# Side-chain swaps in a minibinder against CpxR

The target is the response regulatory domain of the transcriptional regulatory protein CpxR from Escherichia coli.

Target sequence: KILLVDDDRELTSLLKELLEMEGFNVIVAHDGEQALDLLDDSIDLLLLDVMMPKKNGIDTLKALRQTHQTPVIMLTARGSELDRVLGLELGADDYLPKPFNDRELVARIRAIL

Starting binder sequence: QEERRRRKRRQILMLMIQIRMAMRYLRRLRRRRRRSEEDEENIRFYERHIPEAERELRAVLAA

Predicted starting complex, target first:
Amino acid sequence: KILLVDDDRELTSLLKELLEMEGFNVIVAHDGEQALDLLDDSIDLLLLDVMMPKKNGIDTLKALRQTHQTPVIMLTARGSELDRVLGLELGADDYLPKPFNDRELVARIRAIL
Amino acid sequence: QEERRRRKRRQILMLMIQIRMAMRYLRRLRRRRRRSEEDEENIRFYERHIPEAERELRAVLAA
């Protein structure tokens, strides 16, 4: 079961459909607060967008790591080295730079699960 | 026929995802007041990638 955290409702709808076609169970949260409400022991992995405009993904990761150790893949911009270092220091398990293709995303998810 | 529809849908979804993500990030990079050399390289990358993905999407939709 995957929790996808991104404030872009159109993007999350597209990603949810794609991941479900690959056989994953996906739940969507549109901000960090909703993600914390939905996160429980049934969630095997978070996909967390770094580029959320209100509360960025690094701030959300900090909040989640106060109470949870669920594996996290950060979805980040190509070449965002500083954010990647900070995310890994804060407990992210991997980063996936954009643009990514469906095979890269699925492969990284399966490697953590 | 059903498998062909699924393959086409997946291709369309991936292209739409790539375009939307690239446009979001490009928009944010362009709004930054101070941009590093890395930011400028990423802008050039996405400016090239978006029209390529849009052309491919149009081709898939026309097929």

All structures and binding effects here are computed predictions, not experimental findings.

## Ile13 and Asn24

With isoleucine in place of Leu13 and asparagine in place of Arg24, the binder's predicted association with the target seems to hold. Both sit on its first helix. Ile13 still touches target Glu17 and adds target Leu14. Arg24 forms salt bridges with the target's Asp6, Asp7, Asp8 and Asp49, whereas neutral Asn24 only hydrogen-bonds to Asp8. Relief of repulsion from target Lys98 and a new bridge from binder Arg28 to target Asp7 may compensate. The starting design remains the baseline.

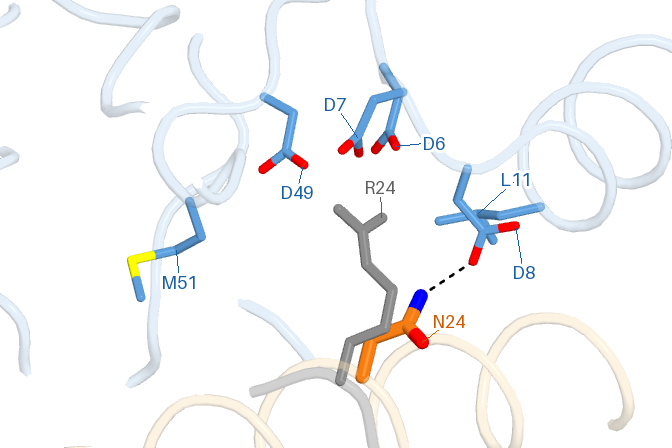
Asparagine in place of Arg24 near target Asp6, Asp7, Asp8 and Asp49, with the old side chain gray, the new one orange and target residues blue. The close-ups each come from a single predicted structure, whose polar contacts are dashed; only those that persist from model to model count as bonds in the text.

## Lys10 and Gln21

For lysine in place of Arg10 and glutamine in place of the binder's Met21, the model gives slightly improved binding. Lys10 keeps arginine's contact with target Leu18, reaches target Met21 and pairs with target Glu22. Gln21 touches the same target residues as methionine: Leu11, Lys98 and Phe100. The added salt bridge may help, though neither swap is tested alone. Both enter the baseline.

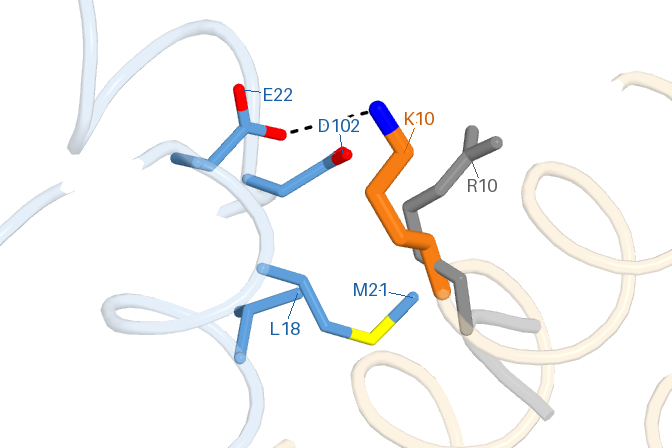
Lysine in place of Arg10, near target Leu18, Met21 and Glu22.

## Lys24 and Glu42

If the binder has lysine in place of Arg24 and glutamate in place of Asn42, predicted binding is comparable. Lys24 preserves the bridges to target Asp6, Asp7 and Asp49. On the second helix, Glu42 trades hydrogen bonds with target Arg78 for a salt bridge, apparently an even exchange. Neither swap is kept.

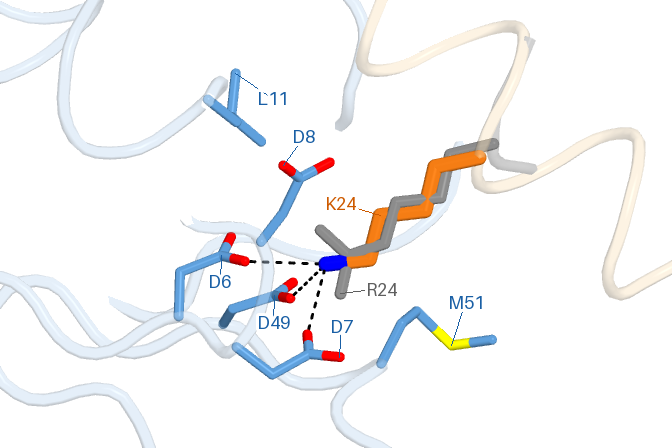
Lysine in place of Arg24, near target Asp6, Asp7 and Asp49.

## Leu17 and Lys38

The variant with leucine in place of Ile17 and lysine in place of Glu38 performs worse than the baseline in the model. Ile17 lies against the target's Leu11, Leu14, Leu15 and Leu18. Leucine branches farther from the backbone and misses Leu14, suggesting that shape matters on this greasy patch. Position 38 only grazes the target, but its charge reversal could also contribute.

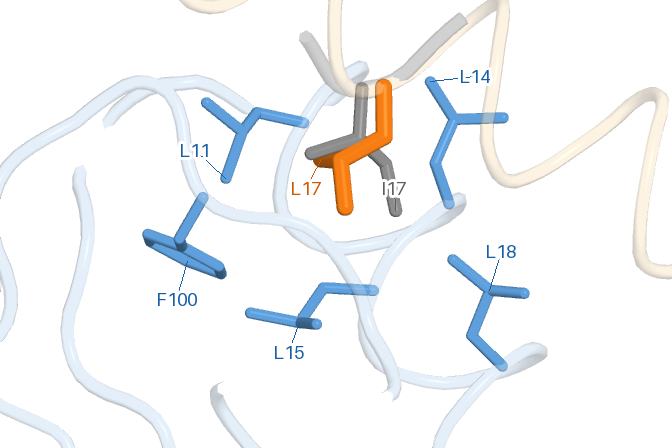
Leucine in place of Ile17, near target Leu11, Leu14, Leu15 and Leu18.

## Leu9 and Asn14

The variant with leucine in place of Arg9 and asparagine in place of Met14 is predicted to bind less avidly than the baseline. Leu9 still touches target Met21 but cannot form arginine's salt bridge with target Glu17. Asn14 gives up target Phe100 and gains a hydrogen bond to the backbone of target Asp102. Either loss could matter.

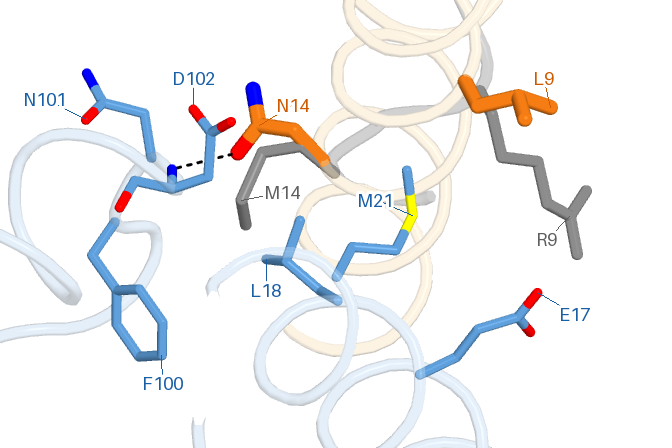
Leucine in place of Arg9 and asparagine in place of Met14, near target Glu17, Met21, Phe100 and Asp102.

## Leu9 and Arg10

With leucine in place of Arg9 and arginine in place of Lys10, the modelled association seems to deteriorate. Arg10 keeps the bridge to target Glu22 while exchanging the target's Met21 for Asp102. Leu9 again forfeits the bridge to target Glu17, and that recurring loss is a plausible cause.

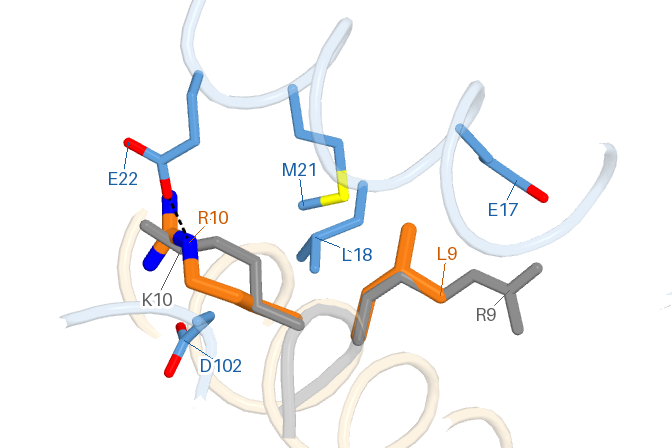
Leucine in place of Arg9 and arginine in place of Lys10, near target Glu17, Met21 and Glu22.

## Phe13 and Ser14

For phenylalanine in place of Leu13 and serine in place of Met14, the model shows essentially unaltered binding. The larger Phe13 keeps the target's Glu17, leaves its Leu18 and reaches its Leu14 and Met21. Ser14 replaces methionine's packing along target Phe100, Asn101 and Asp102 with a hydrogen bond to Asp102. Gains and losses may cancel, and the baseline stands.

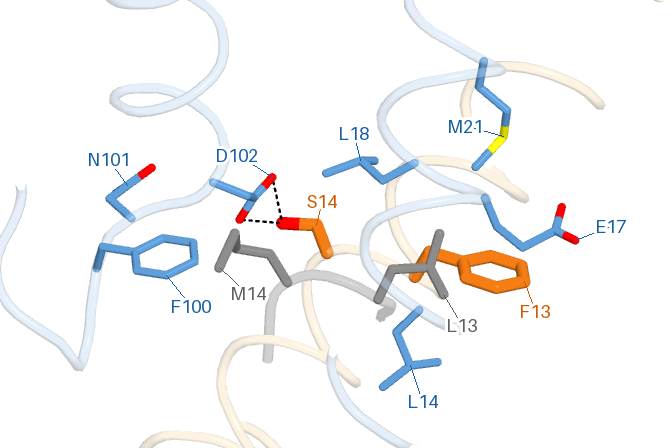
Phenylalanine in place of Leu13 and serine in place of Met14, near target Leu14, Glu17, Met21 and Asp102.

## Lys9 and Tyr45

If the binder carries lysine in place of Arg9 and tyrosine in place of Phe45, binding is expected to be poorer. Lys9 retains arginine's contacts with target Glu17 and Met21. Tyr45 stays against target Arg78 but loses target Pro99, as does binder His49. The added hydroxyl may unsettle the second helix's fit, although lysine cannot be cleared.

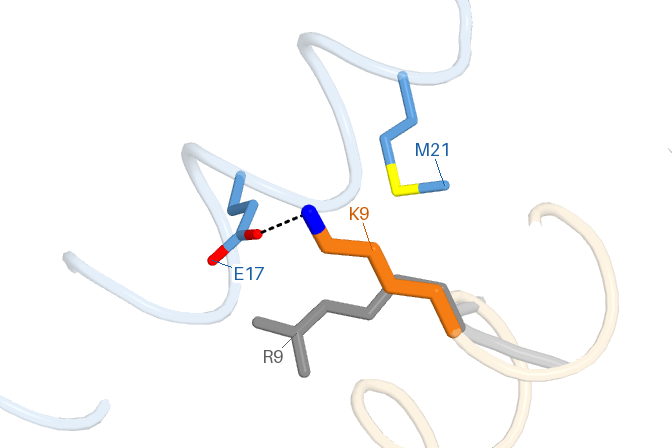
Lysine in place of Arg9, near target Glu17 and Met21.

## Ser20 and Val25

In the model, the variant with serine in place of Arg20 and valine in place of Tyr25 performs slightly worse than the baseline. Arg20 bridges target Asp8 and Glu10 and leans on target Leu11; short, neutral serine hardly reaches this surface. Val25 keeps tyrosine's contacts with target Met51 and Ala77, so the lost bridges seem the likelier cost.

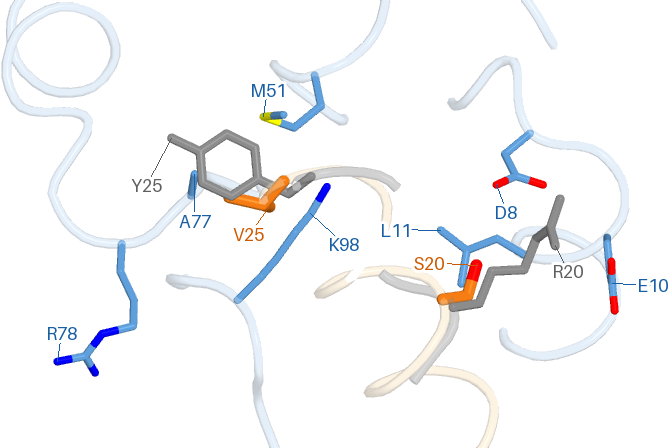
Serine in place of Arg20 and valine in place of Tyr25, near target Asp8, Glu10, Met51 and Ala77.

## Leu9 and Gln20

The variant with leucine in place of Arg9 and glutamine in place of Arg20 is expected to bind less avidly than the baseline. It cannot be placed reliably on the target, so its contacts are unknown. Removing the charges that pair with target Glu17, Asp8 and Glu10 may loosen the first helix's hold.

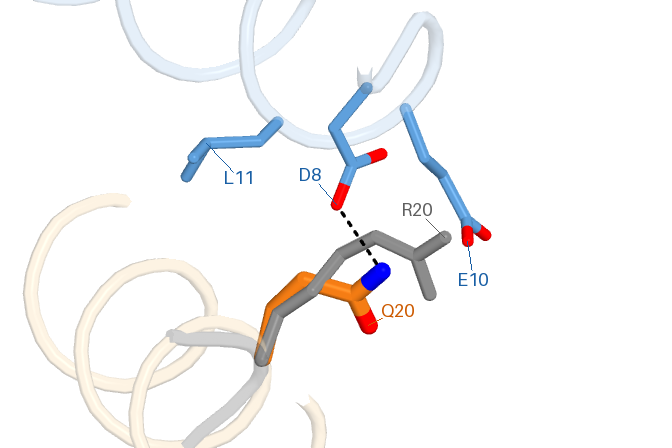
Glutamine in place of Arg20, with target Asp8, Glu10 and Leu11.

## Trp13 and Val25

With tryptophan in place of Leu13 and valine in place of Tyr25, the predicted association deteriorates sharply. No dependable pose shows what becomes of Leu13's contacts with target Glu17 and Leu18. Because the earlier Val25 variant loses only a little, tryptophan's bulk is the stronger suspect, alone or combined with valine.

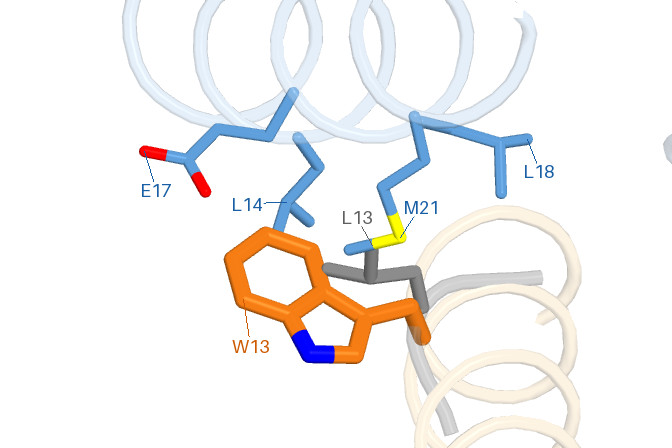
Tryptophan in place of Leu13, with target Leu14, Glu17, Leu18 and Met21.

## Ala37 and Gln63

For alanine in place of Glu37 and glutamine in place of Ala63, the model returns slightly improved binding. Neither position, on the second helix and at the chain's end respectively, touches the target steadily before or after. Binder Arg24 gains a bridge to target Asp8, but the contacts do not reveal why. Both swaps join the baseline.

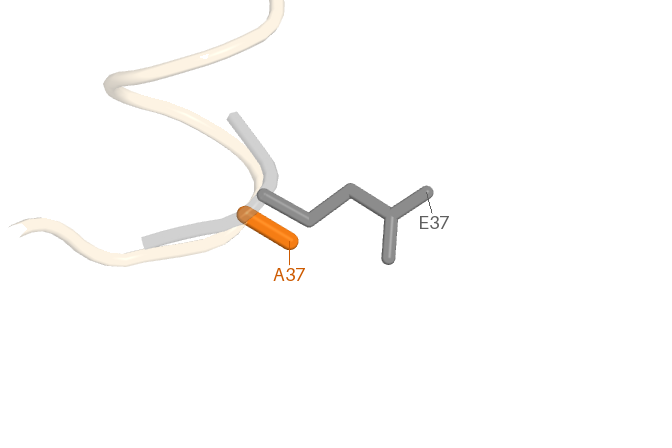
Alanine in place of Glu37, with no target residue close enough to draw.

## Gln20 and Met21

If the binder has glutamine in place of Arg20 and methionine in place of Gln21, predicted binding is poorer. Gln20 hydrogen-bonds to target Asp8, but the salt bridges to target Asp8 and Glu10 disappear. Position 21 keeps the same neighbours, which points tentatively to the lost charge.

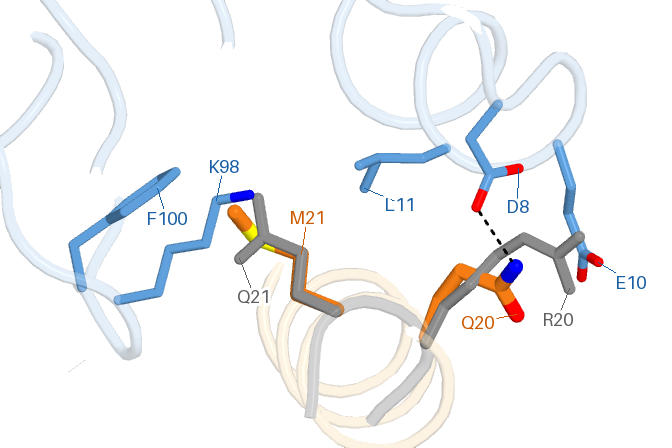
Glutamine in place of Arg20 and methionine in place of Gln21, near target Asp8, Glu10, Leu11 and Phe100.

## Arg16 and Val51

The variant with arginine in place of Met16 and valine in place of Pro51 performs better than the baseline in the model. Arg16 rests on target Leu14 just as methionine does, and position 51 has no lasting target contact either way, so the contacts leave the gain unexplained. Removing proline may steady the second helix, and arginine may suit the acidic surface nearby. Both swaps are carried forward.

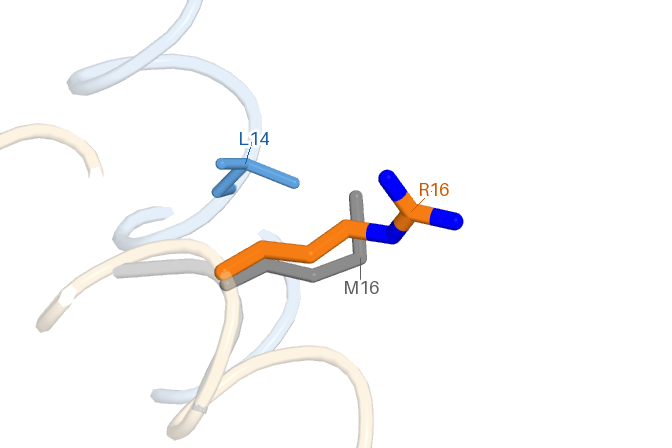
Arginine in place of Met16, near target Leu14.

## Arg10 and Ala28

The variant with arginine in place of Lys10 and alanine in place of Arg28 is predicted to bind less avidly than the baseline. Arg10 adds a bridge to target Asp102 but leaves target Met21. Ala28 loses arginine's packing and backbone hydrogen bond with target Met51. An extra salt bridge does not guarantee a net gain.

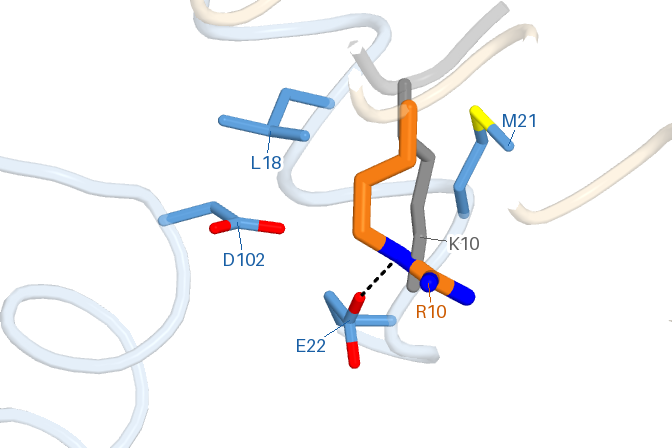
Arginine in place of Lys10, near target Leu18, Met21, Glu22 and Asp102.

## His14 and Asn20

With histidine in place of Met14 and asparagine in place of Arg20, the computed association seems to hold. His14 leaves target Phe100 and Asn101, hydrogen-bonds to target Asp102 and touches target Arg103. Asn20 replaces arginine's bridges with a hydrogen bond to target Glu10. The binder also shifts, and new hydrogen bonds from its Gln11 and Gln18 may offset the lost charge. The baseline is unchanged.

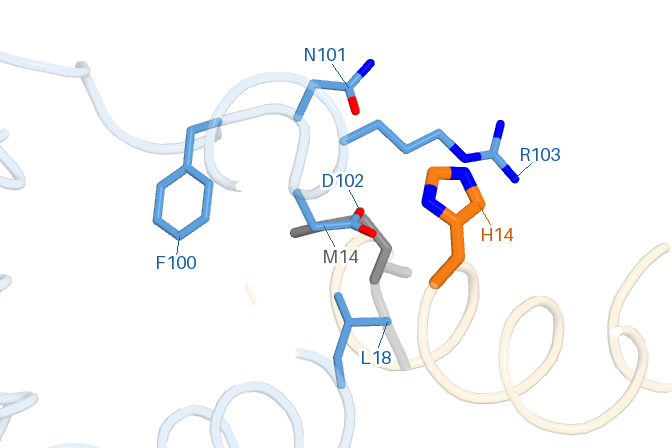
Histidine in place of Met14, near target Phe100, Asp102 and Arg103.

## Trp28 and Asn45

If the binder carries tryptophan in place of Arg28 and asparagine in place of Phe45, binding is expected to be poorer. Trp28 still covers target Met51 but loses the hydrogen bond to its backbone. Small, polar Asn45 only brushes target Arg78 and misses target Pro99. Both losses may contribute.

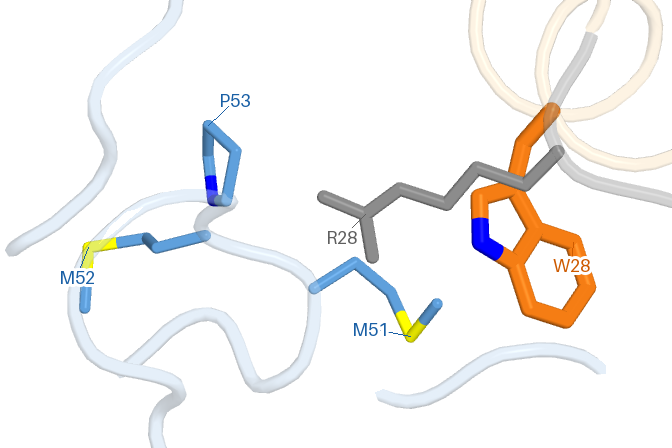
Tryptophan in place of Arg28, near target Met51, Met52 and Pro53.

## Ala14 and Ala28

In the model, the variant with alanine in place of both Met14 and Arg28 performs worse than the baseline. Ala14 reaches only target Asp102, and Ala28 again loses target Met51. Since variants with serine or histidine at position 14 hold level, losing Arg28 is the likelier cause.

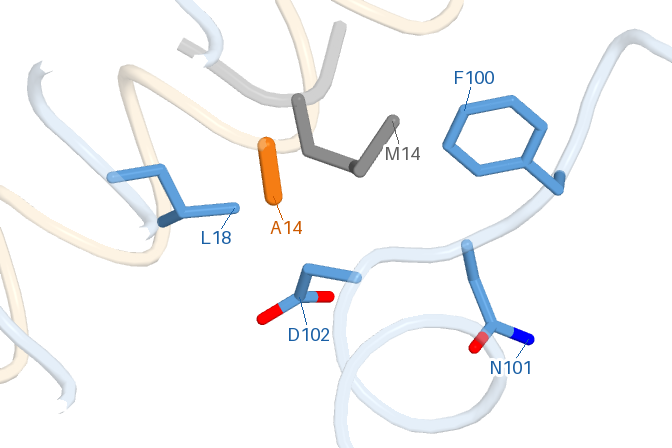
Alanine in place of Met14, near target Phe100, Asn101 and Asp102.

## Arg23 and Lys32

The variant with arginine in place of Met23 and lysine in place of Arg32 is predicted to bind slightly more avidly than the baseline. Neither position, on the first helix and the following loop, has a persistent target partner, and binder Arg24 loses its bridge to target Asp8. The contacts do not explain the gain. Both swaps are kept.

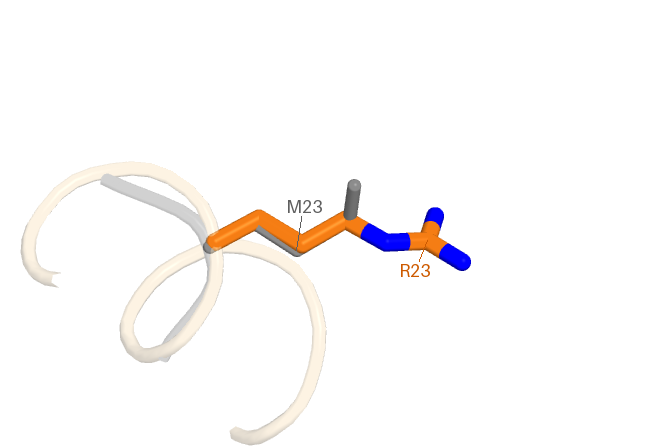
Arginine in place of Met23, with no target residue near enough to show.

## The resulting design

This last variant is the best overall, carrying Lys10, Arg16, Gln21, Arg23, Lys32, Ala37, Val51 and Gln63. Its predicted binding is far better than the starting design's, with moderate confidence in the modelled interface.

Final binder sequence: QEERRRRKRKQILMLRIQIRQARRYLRRLRRKRRRSAEDEENIRFYERHIVEAERELRAVLAQ

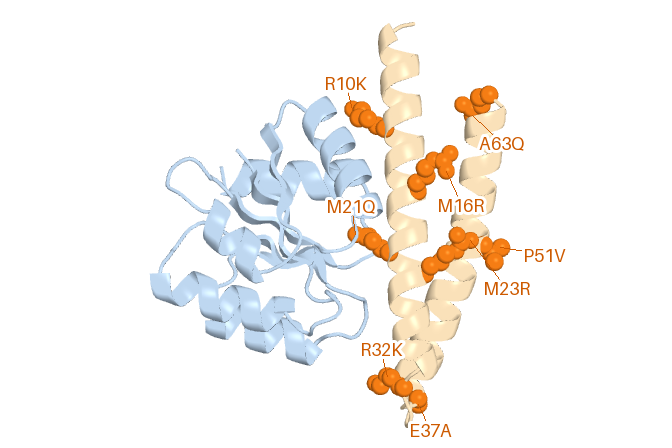
The whole final complex, with the target pale blue, the binder pale orange and side chains that differ from the start as orange spheres.

## What CpxR wants from a binder

The predictions favor a first helix with a hydrophobic middle flanked by positive charges. Because swaps come in pairs, each positional preference is an inference. Binder Ile17 suits the target's leucine patch, while position 13 accepts leucine, isoleucine or phenylalanine. Around them, binder Arg9 pairs with target Glu17, binder Lys10 with target Glu22, and binder Arg20 with target Asp8 and Glu10. Binder Arg28 hydrogen-bonds to the backbone of target Met51, and the second helix lays Phe45 against target Arg78 and Pro99.

Binder positions 14 and 24 appear more forgiving than their contacts suggest. Positions without target contacts also deserve attention, since several favored variants change them while raising the net positive charge.

The predictions disfavor replacing the binder's Arg9, Arg28 or Phe45, and placing tryptophan at 13 or leucine at 17. Arg20 is also best kept, as the only variant that holds level without it adopts a shifted pose.